# Mutating a minibinder against a SEC7 domain-containing protein

The target is a SEC7 domain-containing protein from Bilateria.

Target sequence: MGSDHFNTKPKRGITFLQENDILQKPLNYDELALFLRENPRLEKRMIGEYISDRENTDVLTAFVRQFNFVGVPIDEALRVYLEAFRLPGEAPLIQRIIEHFAEHWYTSNQSPFVDVDAAFTLAYAILMLNTDQHNPNSKRQNAPMRMEDFKKNLSG

Starting minibinder sequence: SRIKKIAEKIRELGEEYGIPEDEYEAYAKILVKRIRKGVEKDPEQALEILLYAVKAFKNPEKVEAVFLEILKEIGSEKADKIAEELKALFSQ

A model of the two together, with the target as the first chain:
């Protein structure tokens, strides 16, 4: 399972794994997503590079769906997601990665905003404005504030 | 420009995840675009989201300053009202 082929050239590494009966032919996106999530020998940089490529959008979708965000505050969900791979530095790639996250988080939590673009905006703001590793762990470990409760406090 | 000012404020908040120095203007443009869209679509929710984000950080004053510059860049009547409400609610 810990093939160095993926870490050298992900596309060729996947073909190699298919030829050695480790991954299915034709490629199953859910199987590959699970492989990327569970194989500790895969470099996070190479995972990030692979899933951020527009050719591999179906894999990115399956990869995001591996996460269970039900009842998880958006900032903690984002931390768990971004621990699984290394973000690329290019703004359009980051935007795509966060768009897929926001959609999955949004649908996992009963669509708590007017649309998914609101969830994207919040997730993107959290990412871009998080200035240290000191995200408020004590705040996240309290009972998470649901957006509906937050709205009640503001409309008053 | 105001985009450059916003980008500098984002950079001053610190490096996260190894972001290249030359991408901060692109990040600022994306954030402005998405907040503008939210402000036009549902200004009450836009305020709620910005306030959530401000209150979630250790340095809420710096985060608020970024959002106020973004709202000024948007420049609409809705954005100006949100900026006034954000300042008022944050000072509580």
């Amino acid at each position: 399972m810990g093939s160095d082929h993926f870490n050298t050239k992900p596309k060729r590494g996947i073909t190699f794994l298919q030829e050695n009966d480790i991954l299915q032919k034709p490629l199953n996106y859910d199987e590959l997503a699970l492989f990327l999530r569970e194989n500790p020998r895969l470099e996070k940089r190479m995972i990030g590079e692979y899933i951020s490529d527009r050719e591999n959008t179906d894999v990115l979708t399956a990869f995001v769906r591996q996460f269970n965000f039900v009842g998880v505050p958006i900032d903690e969900a984002l931390r768990v997601y971004l621990e699984a791979f290394r973000l690329p530095g290019e703004a359009p790639l980051i935007q795509r990665i966060i768009e897929h996250f926001a959609e999955h988080w949004y649908t996992s939590n009963q669509s708590p905003f007017v649309d998914v673009d609101a969830a994207f905006t919040l997730a993107y703001a959290i990412l871009m404005l998080n200035t240290d590793q000191h995200n408020p762990n004590s705040k996240r470990q309290n009972a998470p504030m649901r957006m509906e409760d937050f709205k009640k406090n503001l409309s008053g | 420009s105001r985009i450059k000012k916003i980008a500098e404020k984002i950079r001053e908040l610190g490096e996260e995840y190894g972001i290249p120095e030359d991408e901060y203007e692109a990040y600022a443009k994306i954030l402005v675009k998405r907040i503008r869209k939210g402000v036009e679509k549902d200004p009450e929710q836009a305020l709620e989201i910005l306030l959530y984000a401000v209150k979630a950080f250790k340095n809420p004053e710096k985060v608020e300053a970024v959002f106020l510059e973004i709202l000024k860049e948007i420049g609409s009547e809705k954005a100006d009202k949100i900026a006034e409400e954000l300042k008022a609610l944050f000072s509580q």

Nothing here is measured: all structures and effects on binding are computed predictions.

## L51Y

What happens when the binder's Leu51, in helix 3, becomes tyrosine?

The mutant is predicted to bind much more weakly, so the starting sequence remains the working design. Leu51 rests against the target's Phe150, whereas tyrosine finds no lasting contact, and the binder's Glu48 also loses Phe150. A rigid ring with a polar tip may fit this hydrophobic spot poorly.

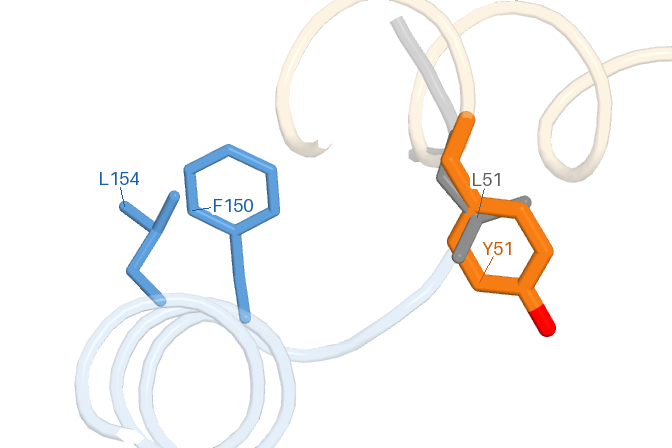
L51Y is shown near target Phe150 and Leu154, with the old side chain gray, the new one orange and target residues blue. Throughout, dashed lines are the polar contacts of just the one model drawn; some don't hold up in repeat predictions, and the text doesn't count them.

## F57W/V66F

How does the binder fare with larger side chains at loop position 57 and helix 4 position 66?

Predicted binding is about the same, and neither mutation is kept. Phe57 touches the target's Ile126, Leu129 and Asn130; tryptophan lets go of Leu129, while Phe66 meets it as valine does. Elsewhere, binder Leu31 gains target Met128, but binder Ile30 and Lys41 lose Phe120 and Val114, respectively. The extra bulk seems to be accommodated without benefit.

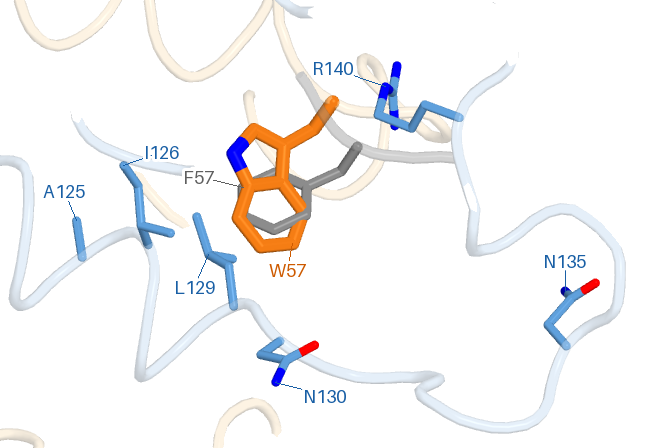
F57W is shown with target Ala125, Ile126, Leu129 and Asn130.

## Q45E/I49L

What follows from adding a negative charge and reshaping a hydrophobic side chain in helix 3?

Much weaker binding is predicted, with no reliable placement on the target, and the pair is dropped. In the working design, Gln45 lies against target Phe113 and Val114 and hydrogen-bonds to the Val114 backbone, while Ile49 meets Phe113, Ala118 and Leu122. Glutamate lacks glutamine's hydrogen-bond donor, and leucine branches differently from isoleucine. Either change could be responsible.

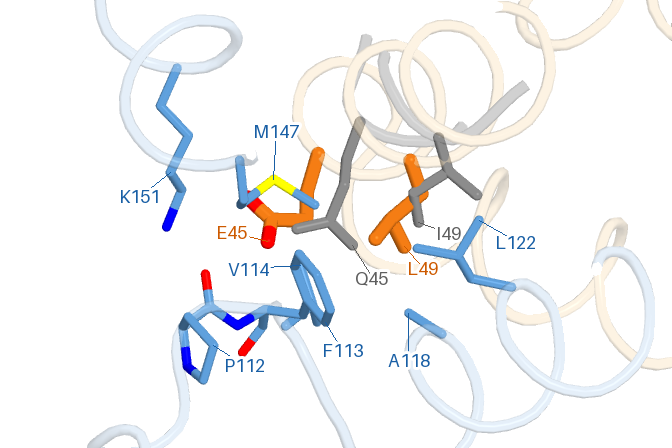
Q45E and I49L are shown with target Phe113, Val114, Ala118 and Leu122.

## R34I/A56Y

What is the effect of isoleucine at position 34 in helix 2, together with tyrosine at position 56 in helix 3?

This mutant is predicted to bind far more weakly and has no well-defined bound position, so the working design stands. Arg34 forms salt bridges with target Glu99 and Asp117 and lies along Phe120 and Thr121. Isoleucine cannot pair with those acids. Ala56 has no consistent target contact, but a large ring there could cause crowding, so the cause remains open.

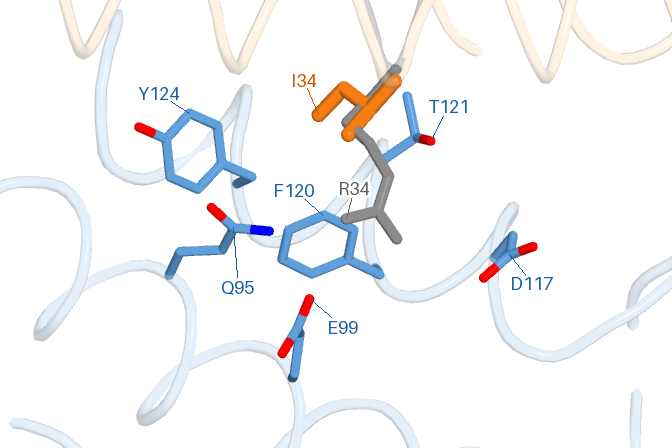
R34I is shown with target Glu99, Asp117, Phe120 and Thr121.

## E23A/Y52N

How does the binder respond to shorter side chains at position 23 in helix 2 and position 52 in helix 3?

Predicted binding falls steeply, leaving the binder's placement uncertain, and both mutations are discarded. Glu23 touches target Glu90 and hydrogen-bonds to the backbone of Ala91, which an alanine side chain cannot do. Tyr52 sits among target Leu122, Met147 and Phe150, a hydrophobic cluster that small, polar asparagine would probably fill poorly. The two effects cannot be separated.

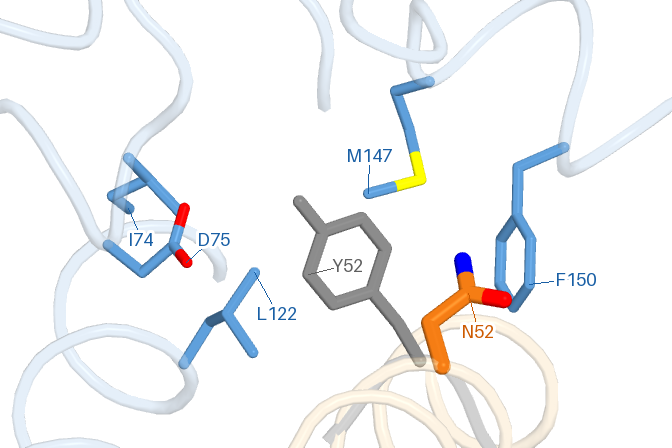
Y52N, laid onto the working design's pose, is shown with target Leu122, Met147 and Phe150.

## R34I/Q45R

What if isoleucine at binder position 34 is paired with arginine at position 45?

The mutant is again predicted to bind much more weakly, without a dependable binding arrangement, and is set aside. Isoleucine removes the charge that pairs with target Glu99 and Asp117, while arginine puts a longer, charged side chain where Gln45 meets Phe113 and Val114. Both mutants carrying R34I fare badly, as do both that replace Gln45. This suggests that these positions matter, although neither is changed alone.

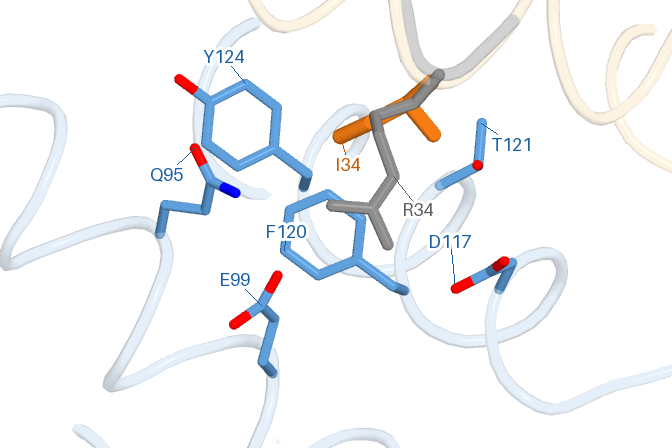
R34I, laid onto the working design's pose, is shown with target Glu99, Asp117, Phe120 and Thr121.

## E16N

What does replacing Glu16 with asparagine do in the binder's loop after helix 1?

It makes little difference to predicted binding and is not adopted. Glu16 leans on target Thr131, whereas the shorter, neutral asparagine only grazes Asn130. Binder Ile10 picks up target Leu129, and binder Glu48 loses Phe150. The charge at position 16 appears dispensable here.

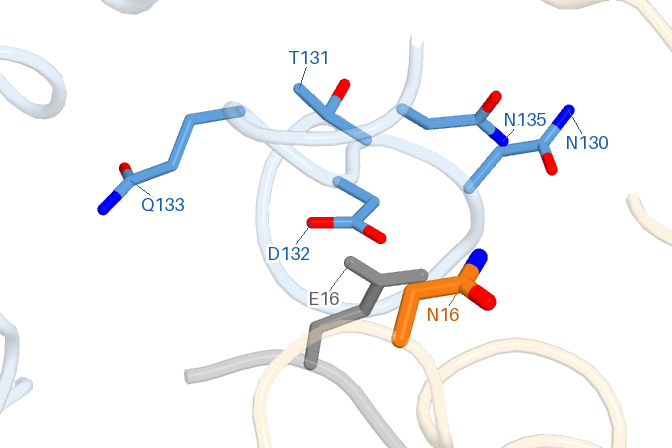
E16N is shown with target Asn130, Thr131 and Asp132.

## F57L

How does leucine compare with phenylalanine at binder loop position 57?

With leucine, the binder is predicted to bind more tightly, and this mutant becomes the working design. Leu57 touches the same target residues as Phe57: Ile126, Leu129 and Asn130. Elsewhere, binder Ile10 gains Leu129 and binder Lys55 gains a backbone hydrogen bond with Asn142, while binder Glu23 and Glu48 lose Glu90 and Phe150, respectively. The smaller side chain may let the binder settle better, but the contacts alone do not explain the gain.

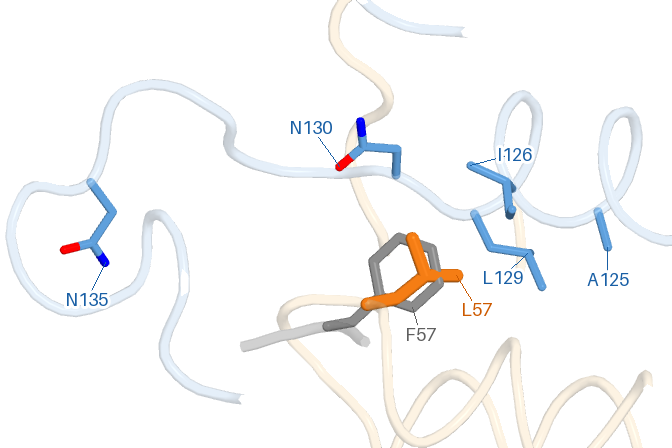
F57L is shown with target Ala125, Ile126, Leu129 and Asn130.

## P20K/V63A

What comes of placing lysine at loop position 20 and alanine at position 63 in helix 4?

Predicted binding hardly moves, so the working design is unchanged. Lys20 keeps proline's contact with target Gly89 and adds a salt bridge to Glu90, which binder Glu23 also touches again. Ala63, however, only brushes target Leu129, where valine sits snugly. The Ile10 and Lys55 contacts gained with F57L disappear too. Gains and losses may cancel, or each may be small.

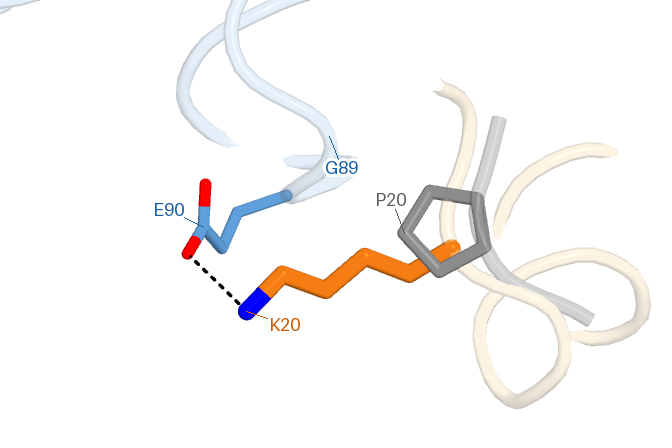
P20K is shown with target Gly89 and Glu90.

## E15N

What happens when asparagine replaces the binder's loop residue Glu15?

The mutant is predicted to bind about as tightly as the working design and is not carried forward. Glu15 only skims target Met128, Asn130 and Thr131, while asparagine hydrogen-bonds to the backbones of Leu127 and Met128. Binder Glu16 gains a backbone-to-backbone bond with Asn130, and binder Lys55 loses its bond with Asn142. The new hydrogen bonds may do little more than replace bonds to water.

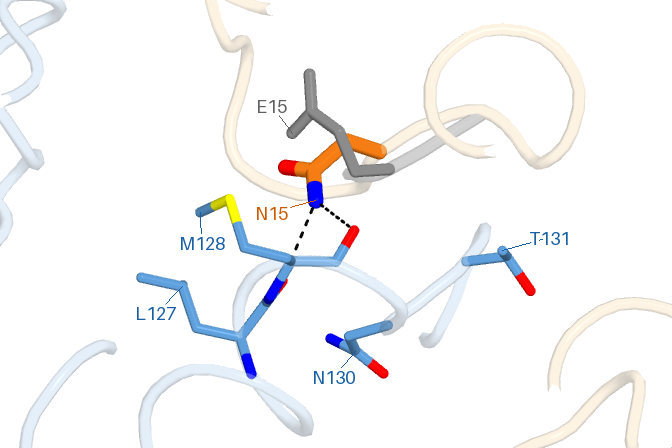
E15N is shown with target Leu127, Met128, Asn130 and Thr131.

## V66S

How does serine compare with valine at position 66 in helix 4?

Serine is predicted to weaken binding greatly, leaving no trustworthy model of the complex, so valine stays. Val66 presses against target Leu129, as the phenylalanine tried earlier also does. This position therefore seems to need hydrophobic character more than an exact size. Serine, which is small, polar and less suited to helices, might also unsettle the binder's own fold.

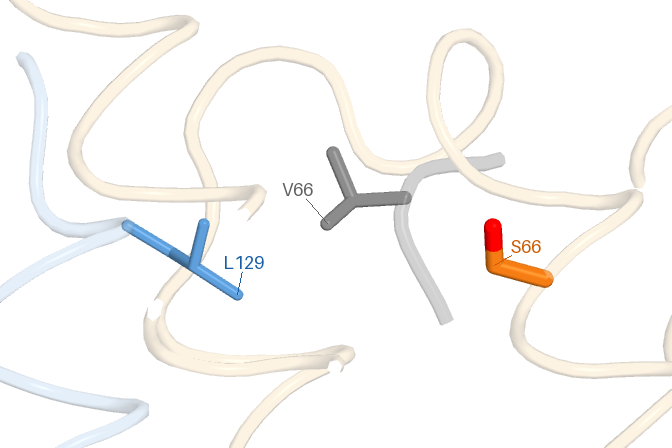
V66S, laid onto the working design's pose, is shown with target Leu129.

## L31M/E48D

What is the result of methionine at position 31 in helix 2 and aspartate at position 48 in helix 3?

Predicted binding stays roughly level, and neither mutation is retained. Leu31 contacts target Tyr124 and Ala125; flexible methionine keeps Tyr124 but trades Ala125 for Met128 and Leu129. Glu48 reaches target Lys151 and Leu154, and the shorter aspartate keeps only Leu154. Binder Glu23 regains Glu90, while binder Tyr17 loses Leu82 and Leu87, and binder Ile19 loses Met128. The packing seems to be redistributed without a net gain.

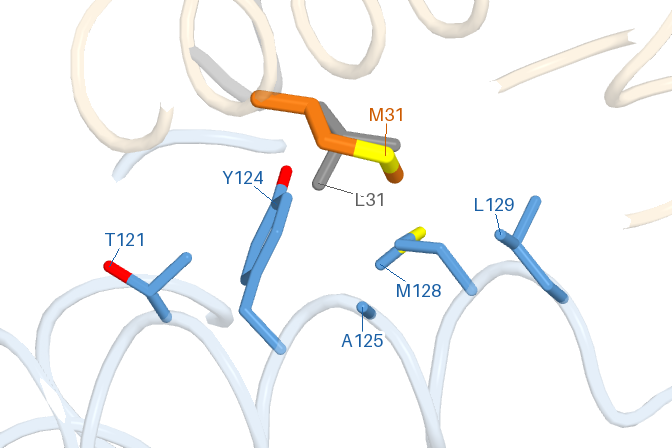
L31M is shown with target Tyr124, Ala125, Met128 and Leu129.

## E15S/I19F

How do serine at position 15 and phenylalanine at position 19 affect the loop after helix 1?

Together they give a mutant predicted to bind more tightly, which takes over as the working design. Ile19 touches only target Met128, whereas Phe19 reaches into a hydrophobic patch of Leu87, Ile94, Leu127 and Met128. Ser15 is as peripheral as the glutamate it replaces, just grazing target Asn130. Binder Glu16 gains a hydrogen bond to Asn130 and binder Glu23 gains Gly89 and Glu90, while binder Lys58 loses Asp132. Filling the patch is a plausible explanation, but neither mutation is tested alone.

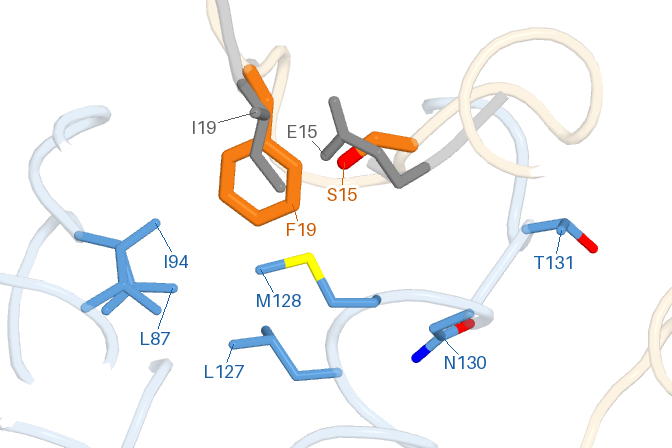
I19F and E15S are shown with target Leu87, Ile94, Leu127, Met128 and Asn130.

## P20L/L57F

What happens with leucine at loop position 20 and a return to phenylalanine at position 57?

There is no clear change in predicted binding, and the working design keeps Pro20 and Leu57. Leu20 adds target Glu90 to proline's Gly89 contact, while Phe57 holds Ile126 and Asn130 but loses Leu129. Binder Tyr27 gains a backbone hydrogen bond with target Tyr124. Binder Ile10 loses Leu129, Glu16 its bond to Asn130, and Phe19 its contact with Leu87. Leu20 may offset a cost of Phe57, or the advantage of Leu57 may depend on its surroundings.

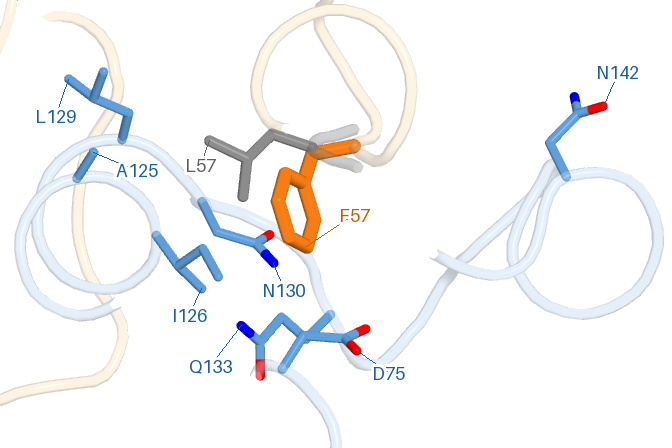
L57F is shown with target Ile126, Leu129 and Asn130.

## K58S

What does shortening the binder's loop residue Lys58 to serine do?

Predicted binding is essentially unaffected, and lysine stays. Lys58 makes only glancing contact with target Thr131, Asp132, Gln133 and Ser138, and serine is similarly loose against Asn130, Thr131, Ser138 and Lys139. Binder Tyr52 also loses target Asp75. Position 58 probably contributes little at this edge of the interface.

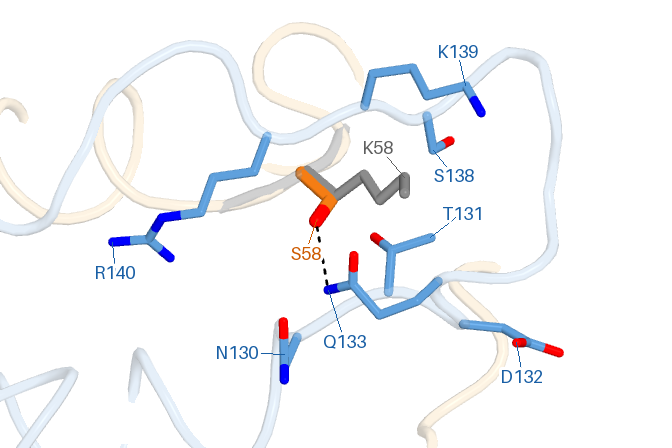
K58S is shown with target Asn130, Thr131, Asp132, Gln133, Ser138 and Lys139.

## The resulting design

The best design carries E15S/I19F/F57L. It is predicted to bind much more tightly than the starting sequence, and its interface is modelled with confidence.

Final sequence: SRIKKIAEKIRELGSEYGFPEDEYEAYAKILVKRIRKGVEKDPEQALEILLYAVKALKNPEKVEAVFLEILKEIGSEKADKIAEELKALFSQ

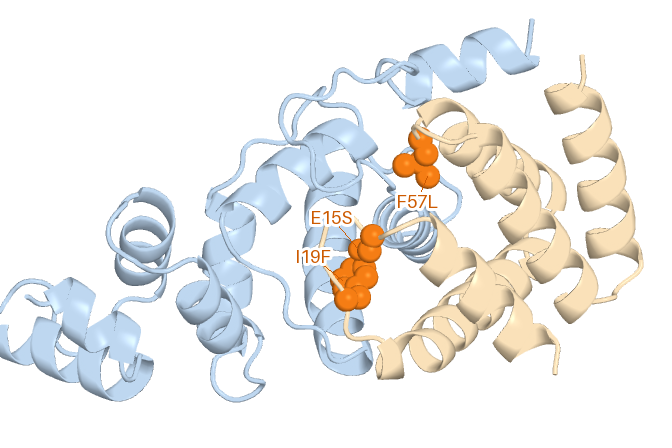
The whole final complex is shown with the target pale blue, the binder pale orange and the side chains that differ from the start as orange spheres.

## What this target wants from a binder

The predictions favor hydrophobic coverage of the target helix that includes Tyr124, Ala125, Ile126, Met128 and Leu129. Binder Tyr27, Ile30 and Leu31 lie along it, and Ile10, Leu13, Leu57, Val63, Val66 and Phe67 gather around Leu129. They favor a hydrophobic residue at 66 and, in at least one setting, leucine over phenylalanine at 57. Phenylalanine at 19, introduced alongside Ser15, appears to suit the patch around target Leu87 and Ile94. Near target Phe150, they favor keeping binder Leu51 and probably Tyr52.

The favored polar contacts run from binder Arg34 to target Glu99 and Asp117, and from binder Gln45 and Glu23 to the backbones of Val114 and Ala91. The evidence for these, as for binder Ile49 and Tyr52, comes only from paired mutations. Binder positions 15, 16, 20 and 58 look more permissive, and an added hydrogen bond or salt bridge in these loops need not improve predicted binding.

The predictions argue against tyrosine at 51 and serine at 66 and, less directly, against removing the positive charge at 34, adding a charge at 45 or shrinking the ring at 52 to a small polar side chain.